# Fitting a nanobody to a DUF7035 domain

The target, a DUF7035 domain-containing protein from Shewanella ulleungensis, presents a chemically mixed site. Aromatic rings, charged side chains and exposed backbone share a surface made of strands, loops and a short helix. A nanobody has to cover the greasy parts without burying the polar ones unpartnered. The structures and binding effects described here are all computed, not measured.

Target sequence: MLKLFNYLLLLFCISFDSIADDLTPPVLEGFEITTKNVDVSESSQQVTVLLTITDESSVQPPNVVAKSVLNDSSTGFGVVRLISGDNINGTWEVKLTVPKGATAGEWRVSLFPLTDIAGNSTSFGPGVQFDNSFFVGSNSSDLD

Starting nanobody: EVQLVESGGGLVQAGGSLRLSCVASGINASLILAAWYRQPPGNERDWVATIFKEVTKYADSVKGRFTVSRDNAKNTLYLQMNSLEPEDTATYYCWDGFEQIWGQGTLVTVSS

Predicted starting complex, target first:
């Protein structure tokens, strides 16, 4: 464990050529919303998203948000943790907070472009290749 | 259905300023999550700046020189570019994060 970490750190510190040679953006290998339904009638609720991301250099932590399909009701930025693997091949957990009383119905998750330390970026989010929807219930929805 | 149209590009001398605009149109058009990208000649498209609601984030290469903002009444995203350098020469693209669509781009050329 320590030897592998030291090798990755050593390569990064010594080899600017490796970073400069990375010409490919990060790849979103997996995307799953583990919380498909929440009810925000009485309190805010968390929605958990799992991302599996690979990159030749190192992906920066992903930025993830969600929004109602009906209006601009939205989460803030998700709280991100690397929960398995590393920045080259890893699984990231993102916790989104849906506010109390938020617009009911279908919501969609979107990602900021995934970036790596070599400056490469993606140009798409999960809605292109993965189911990025979840459902919000609310008693106090204002449909006006 | 949602369309993005960028404008404001042009030729400018190093040290100069430009303001880019991106107008979103269409049913339920929204720029609540939006970004600017740029593609230098012969290179890949690079991220420049992102705005989500009132929160902004910037690539290190443009921090302190570029400012992204949004006018909700006009459904328009802006990029104010100050202290321009020749390496800022690129085609600049607007991106809508929820519709996942691009504009057609506007060319910025910074001469030395």
């Amino acid at each position: 464990m320590l030897k592998l970490f030291n090798y990755l750190l050593l390569l990064f510190c010594i080899s600017f050529d490796s970073i400069a040679d990375d010409l490919t953006p990060p790849v979103l290998e997996g995307f799953e919303i583990t919380t498909k339904n929440v009810d925000v009638s009485e309190s805010s609720q968390q929605v958990t998203v799992l991302l599996t991301i690979t990159d030749e250099s190192s992906v920066q932590p992903p930025n993830v948000v969600a929004k109602s399909v009906l209006n601009d009701s939205s989460t803030g930025f998700g709280v991100v943790r690397l929960i398995s693997g590393d920045n080259i091949n890893g699984t990231w957990e993102v916790k989104l907070t849906v506010p109390k009383g938020a617009t009911a119905g279908e919501w969609r998750v979107s990602l900021f472009p995934l970036t790596d330390i070599a400056g490469n970026s993606t140009s798409f989010g999960p809605g292109v290749q993965f189911d990025n929807s979840f459902f919000v219930g609310s008693n106090s929805s204002d449909l006006d | 259905e949602v369309q993005l149209v960028e404008s404001g590009g042009g030729l400018v001398q190093a040290g100069g300023s430009l303001r880019l605009s991106c107008v979103a149109s269409g049913i339920n058009a929204s720029l609540i999550l939006a970004a600017w990208y740029r593609q230098p000649p012969g290179n890949e498209r690079d991220w420049v700046a992102t705005i989500f609601k009132e929160v902004t984030k910037y690539a290190d290469s443009v921090k302190g020189r570029f400012t992204v903002s949004r006018d909700n009444a006009k459904n328009t995203l802006y990029l104010q570019m100050n202290s321009l350098e020749p390496e800022d020469t690129a085609t600049y693209y607007c991106w809508d994060g929820f519709e996942q669509i691009w504009g057609q781009g506007t060319l910025v050329t910074v001469s030395s």

Numbering is sequential along each chain and follows no antibody scheme. At the outset, the binder's CDR1 meets target K67 and D72, while CDR2 lies against target V65, F77 and F112. CDR3 reaches from the strands carrying target K67 and S110 across to G125, and the framework touches target P113, T122 and S123. Each mutant is made from the best design so far, the incumbent, and compared with it.

## F98L

According to the structural model, F98L greatly decreases binding to the target. In the starting design, this CDR3 phenylalanine lies across target V65, A66, K67 and S110. With leucine, the complex cannot be placed reliably, so there are no new contacts to read. Leucine is still hydrophobic, which suggests that the size or flat face of the ring matters. F98 stays.

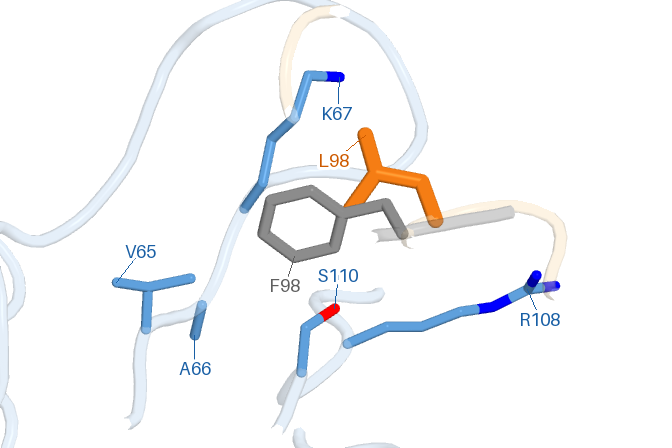
F98L beside target V65, A66, K67, R108 and S110, with the old side chain gray, the new one orange and target residues blue, as in all the close-ups. Only one of the repeated predictions is pictured each time, with dashes for its possible hydrogen bonds; some don't hold up in repeat predictions, and the text doesn't count them.

## E99D

The way I see it, E99D is a predicted gain for binding. The CDR3 glutamate has no steady partner, whereas aspartate forms a salt bridge with target R108. The shorter side chain probably holds the same charge in a more useful place. Other contacts shift too: binder N28 finds target L70, L33 finds S110, and W47 replaces Y37 against P113. This mutant becomes the incumbent.

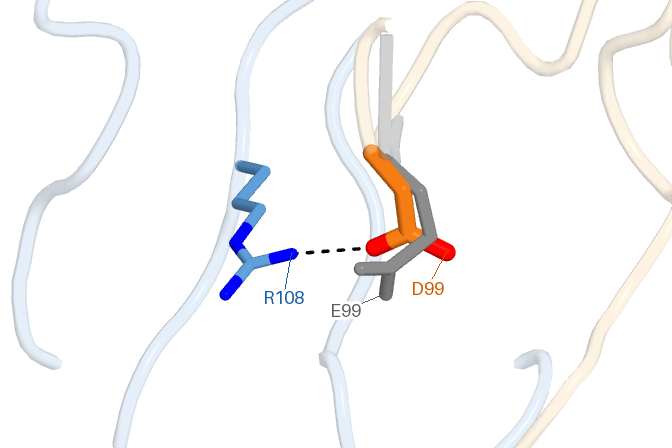
E99D and target R108, with the old binder superposed on the new pose.

## F98D

It seems that F98D, when placed in the incumbent, is strongly unfavorable to predicted binding. The ring now spans target V65 to K67 and R108 to S110, and the residue's backbone hydrogen-bonds to N132. Aspartate only grazes K67 and R108, and CDR1 loses its contacts with target L70 and D72. Charge complementary to those basic residues apparently cannot replace the surface the ring covers, so the mutation is dropped.

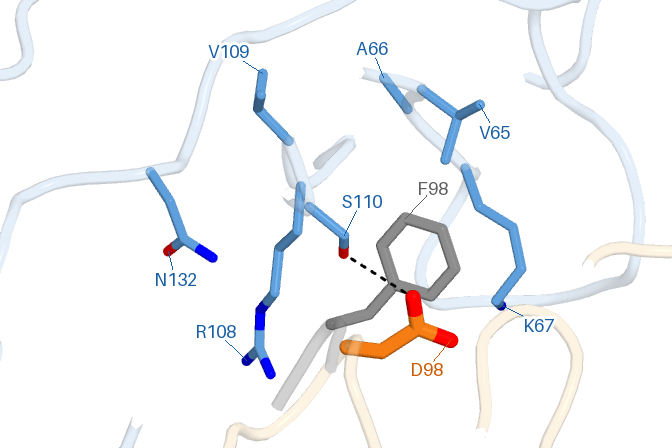
F98D with target V65, A66, K67, R108, V109, S110 and N132.

## D99R

For D99R, the computed call on binding is unfavorable. The salt bridge to target R108 disappears, and the arginine finds no lasting partner of its own. Binder N28 and L33 also let go of target L70 and S110, although W102 picks up P126. Losing the ion pair, and perhaps setting one positive charge near another, would account for the result. D99 is retained.

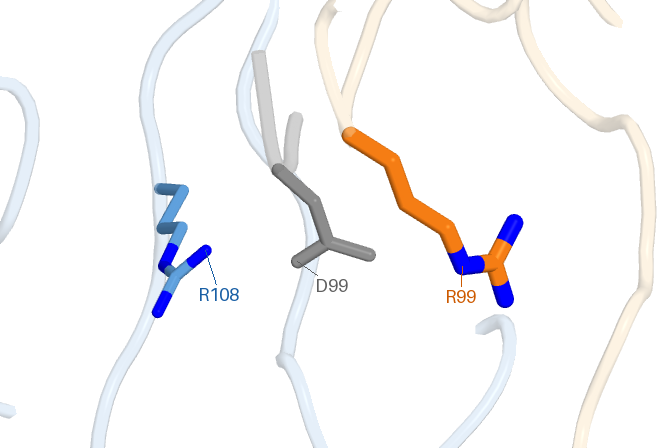
D99R beside target R108.

## F98H

The predicted consequence of F98H is greatly weakened binding. In place of the phenylalanine's broad contact with both target strands, we again get no trustworthy docked arrangement. Histidine is flat and aromatic, but smaller and more polar. Taken with leucine and aspartate, it suggests that this position needs a ring that is both large and nonpolar. The incumbent stands.

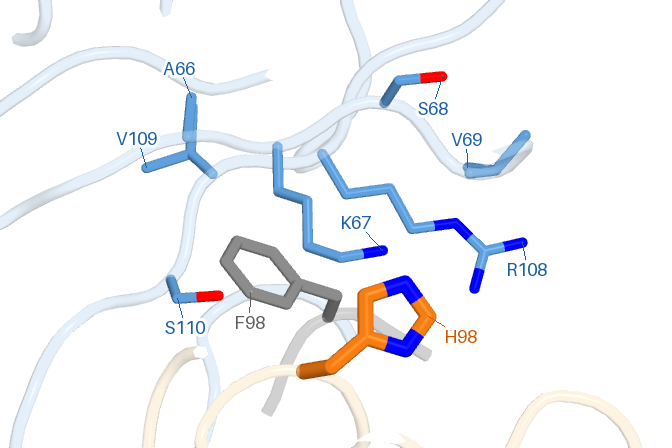
F98H with target A66 to V69 and R108 to S110.

## Q100E

According to the model, Q100E increases binding. The CDR3 glutamine hydrogen-bonds to target N132. Glutamate instead settles against G125 and G127 and hydrogen-bonds to the backbone of G127 and V128, in the short helix. The first turn of a helix exposes backbone NH groups and favors negative charge, so I read this as a capping interaction. Binder Y37 also regains a hydrogen bond to the target T122 backbone, and W47 and T50 add contacts with T115 and P113. E100 is carried forward alongside D99.

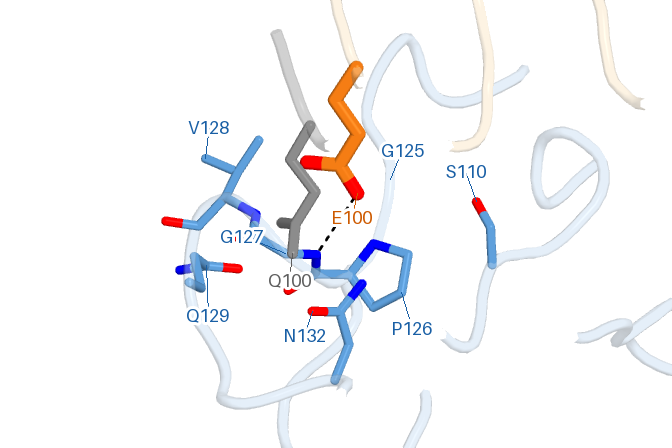
Q100E with target S110, G125 to Q129, and N132.

## T50D

As I read the prediction, T50D is a large loss for binding. This CDR2 threonine touches target F112 and P113, and aspartate keeps only F112. Binder K57 loses its own contact with F112, F98 slips off R108, and the Y37 bond to T122 breaks. The likely cost is a carboxylate pressed against a nonpolar patch, shedding water with nothing to pair with. T50 stays.

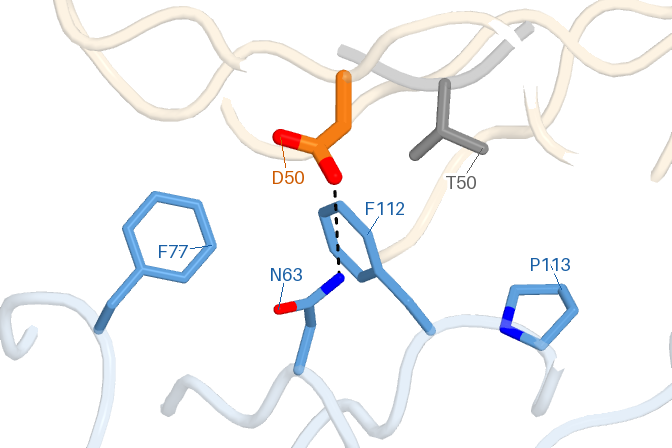
T50D near target N63, F77, F112 and P113.

## N28F

In the incumbent, N28F appears inconsequential for modelled binding. Asparagine and phenylalanine both rest against target L70, and nothing else changes. One might expect a ring to profit from a neighboring leucine, but this CDR1 contact is perhaps too peripheral to bury much surface. The mutation is not kept.

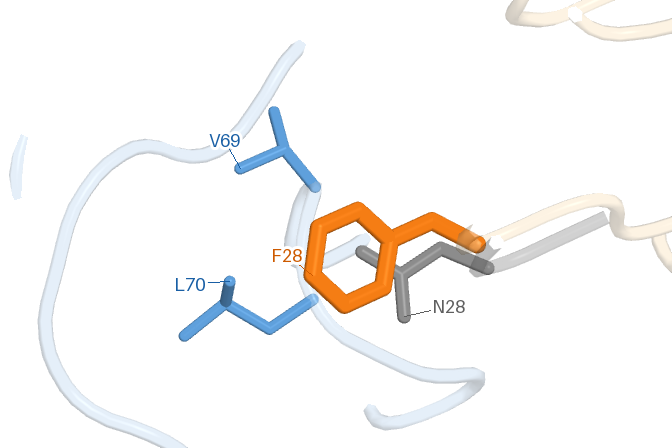
N28F beside target V69 and L70.

## G97R

G97R is evaluated next, and the predicted effect on binding is strongly unfavorable. The CDR3 glycine hydrogen-bonds to target S110 through its backbone. Arginine bonds to S110 and to the L111 backbone, but the surrounding interface rearranges. Binder Y37 trades target T122 for S123, R45 and W102 make new contacts, and N28 and T50 lose L70 and P113. I suspect that accommodating a side chain here costs more than the new bonds return. G97 remains.

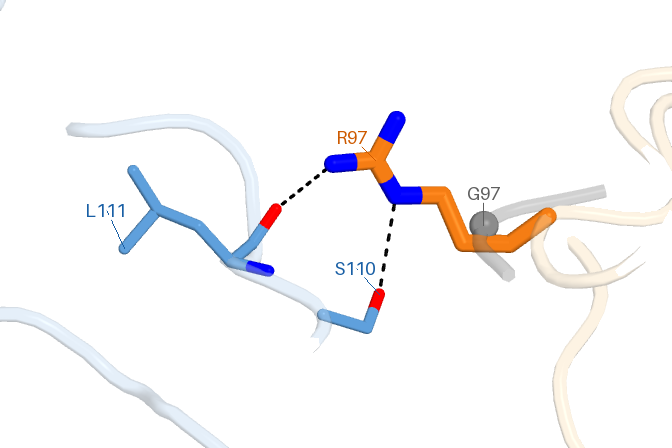
G97R with target S110 and L111.

## G97D

The modelled consequence of G97D is weakened binding. Aspartate also hydrogen-bonds to target S110, and binder F52 gains a contact with S74. Yet the same contacts vanish as with arginine: binder N28 with L70, Y37 with T122, and T50 with P113. Since opposite charges cause similar disruption, the trouble probably lies in giving up glycine's small size or backbone freedom. The incumbent is unchanged.

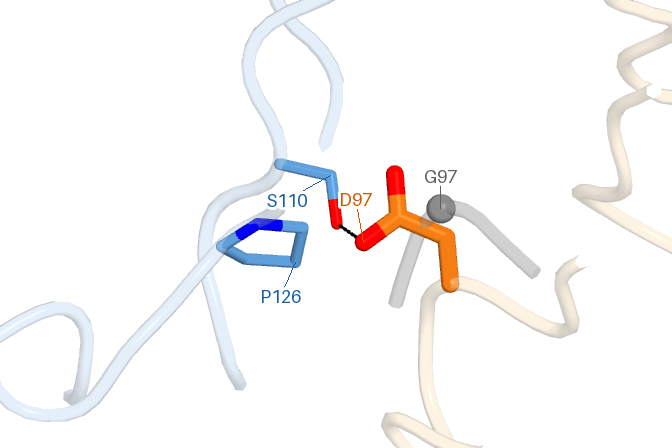
G97D near target S110 and P126.

## F52Y and E100K

According to the structural model, F52Y and E100K together decrease binding. In CDR2, tyrosine preserves the phenylalanine's contacts with target V65, F77 and F112 and adds a hydrogen bond to the T75 backbone. Lysine gives up the glutamate's bonds to the helix and only skims that region. Binder Y37, W47 and T50 lose contacts as well. The lost cap is the natural suspect, but the pair does not separate the two effects. Neither mutation is kept.

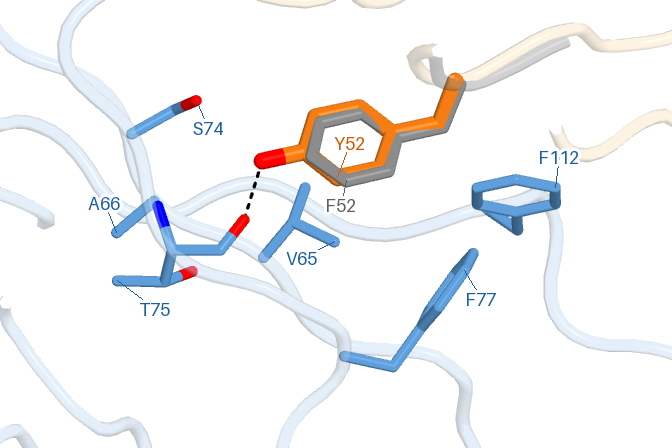
F52Y, one of the two mutations, with target V65, A66, S74, T75, F77 and F112.

## I32L and F98N

To my eye, the model makes I32L with F98N a heavy loss for binding. In CDR1, leucine touches target K67 and D72 just as isoleucine does. Asparagine keeps only K67 from the phenylalanine's wide footprint. The other substitutions at position 98 point toward F98N as the cause, although this mutant cannot show it. The pair is dropped.

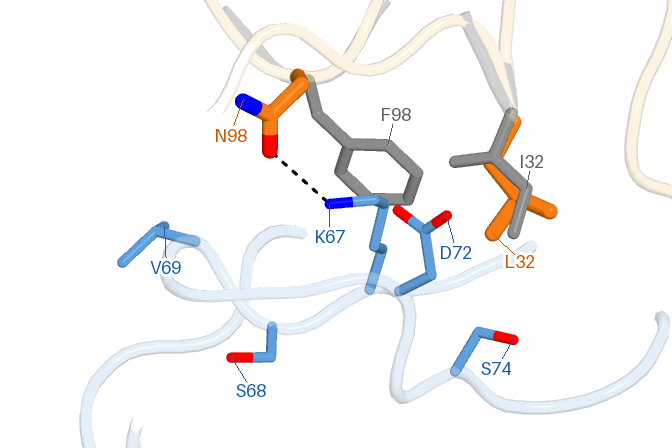
F98N and I32L with target K67, S68, V69, D72 and S74, the old binder superposed on the new pose.

## V55I and E100K

It seems that V55I and E100K, placed together in the incumbent, are very unfavorable to predicted binding. Isoleucine maintains the CDR2 valine's contact with target F77. Lysine again abandons the helix backbone, this time just brushing F130 and N132. Binder W102 gains target G125 and P126, while T50 loses P113. Both lysine mutants fit the idea that the helix prefers an acid, but the contacts do not explain why this one fares worse, and V55I may contribute. Neither change is retained.

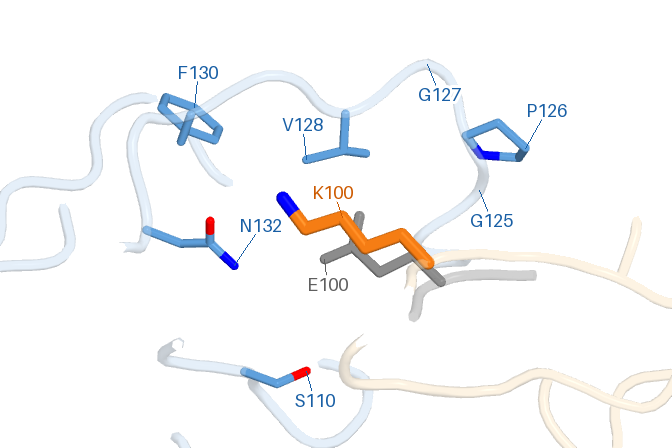
E100K, one of the two mutations, with target S110, G125 to V128, F130 and N132.

## S30R

For S30R, the call on predicted binding is unfavorable. The CDR1 serine hydrogen-bonds to target D72, while arginine forms a salt bridge with D72 and also lies against K67. Elsewhere, binder L33 gains target S110, and K53 loses its bond to the T75 backbone. An exposed ion pair may be worth little here, since it immobilizes a long side chain beside a positive lysine. S30 stays.

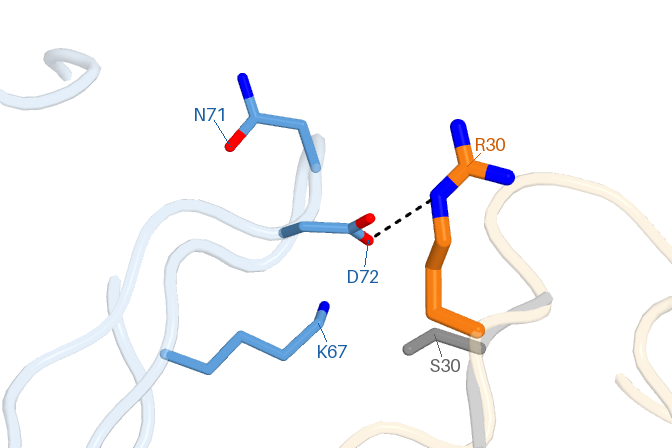
S30R beside target K67, N71 and D72.

## I32L and V55T

The computed consequence of I32L with V55T is strengthened binding. Leucine keeps the contacts with target K67 and D72, threonine keeps the one with F77, and binder F52 gains G76. Both swaps preserve size, one moving a branch and the other exchanging a methyl for a hydroxyl. They may let the loops seat better, but the contacts say little about why, and neither mutation can take the credit alone. Both enter the incumbent.

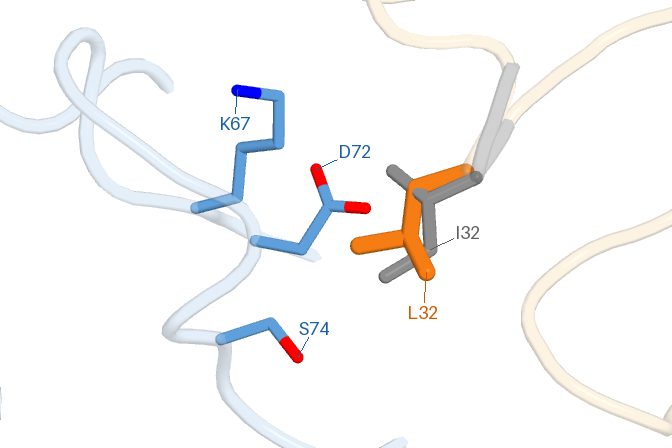
I32L, one of the two mutations, with target K67, D72 and S74.

## G97A

According to the model, G97A sharply decreases binding. Alanine retains the backbone hydrogen bond to target S110, and no other contact changes, so the contacts do not explain the loss. With arginine and aspartate also disfavored, I infer that the loop needs glycine's close approach or its unusual backbone angles. Bulk alone is not the answer, since aspartate costs less than alanine. G97 is retained.

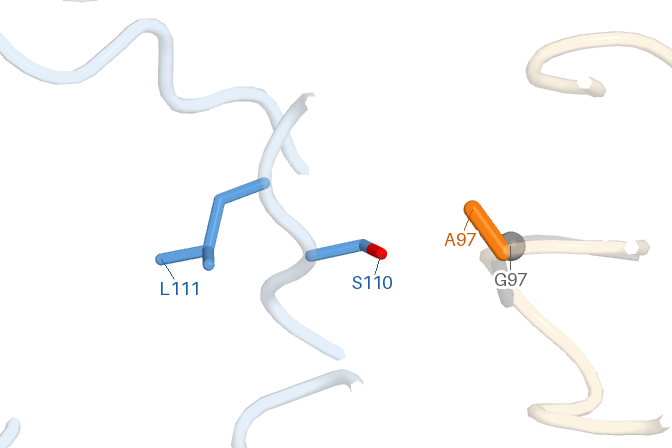
G97A beside target S110 and L111.

## S30R and K57F

The way I see it, S30R with K57F is a predicted loss for binding. Arginine again replaces the serine's hydrogen bond with a salt bridge to target D72 and a contact with K67. In CDR2, phenylalanine keeps the lysine's contact with target F112 and adds F77. S30R is already unfavorable alone, so we learn only that the extra ring does not rescue it. The pair is not adopted.

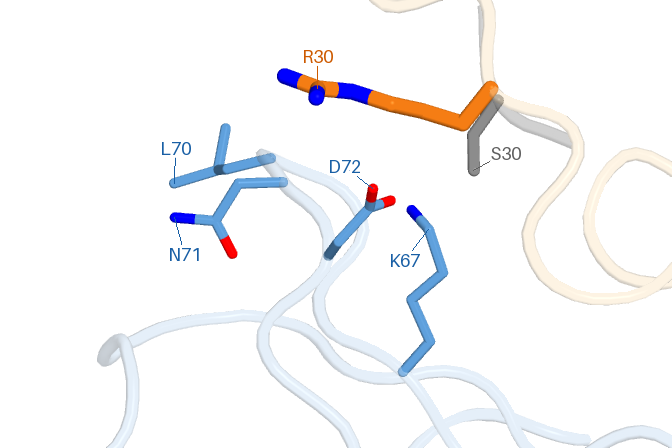
S30R, one of the two mutations, with target K67, L70, N71 and D72.

## The resulting design

The best design overall carries I32L, V55T, E99D and Q100E. It is predicted to bind far better than the starting nanobody, and its interface is modelled with confidence.

Final sequence: EVQLVESGGGLVQAGGSLRLSCVASGINASLLLAAWYRQPPGNERDWVATIFKETTKYADSVKGRFTVSRDNAKNTLYLQMNSLEPEDTATYYCWDGFDEIWGQGTLVTVSS

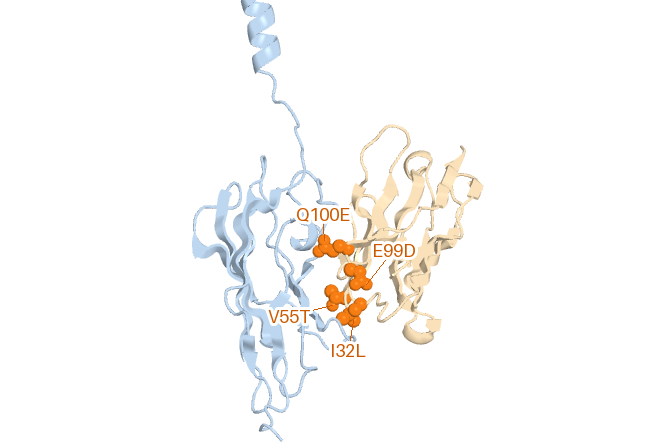
The whole final complex, with the target pale blue, the binder pale orange and the side chains that differ from the start as orange spheres.

## What this target wants from a binder

The predictions put most weight on CDR3. They favor glycine at binder position 97, bonded through its backbone to target S110, and phenylalanine at 98, spread over V65, A66, K67, R108 and S110. They favor glutamate at 100, where it can cap the helix at target G127 and V128. Aspartate is preferred at 99, although the salt bridge to R108 seen on its introduction is not among the final model's steady contacts.

Around target F77, F112 and P113, the models support nonpolar cover from binder L33, W47 and F52, with a small, uncharged threonine at 50. Binder L32 and T55 are favored as a pair. At the polar margin, serine at 30 suits target D72, while a ring at 28 adds nothing.

The predictions argue against replacing G97, shrinking or polarizing F98, putting an acid at 50, and placing arginine at 30 or 99. Lysine at 100 also looks unwise, though it appears only in double mutants. On this surface, a new hydrogen bond or salt bridge is not enough to expect tighter binding unless the side chain also fits its surroundings.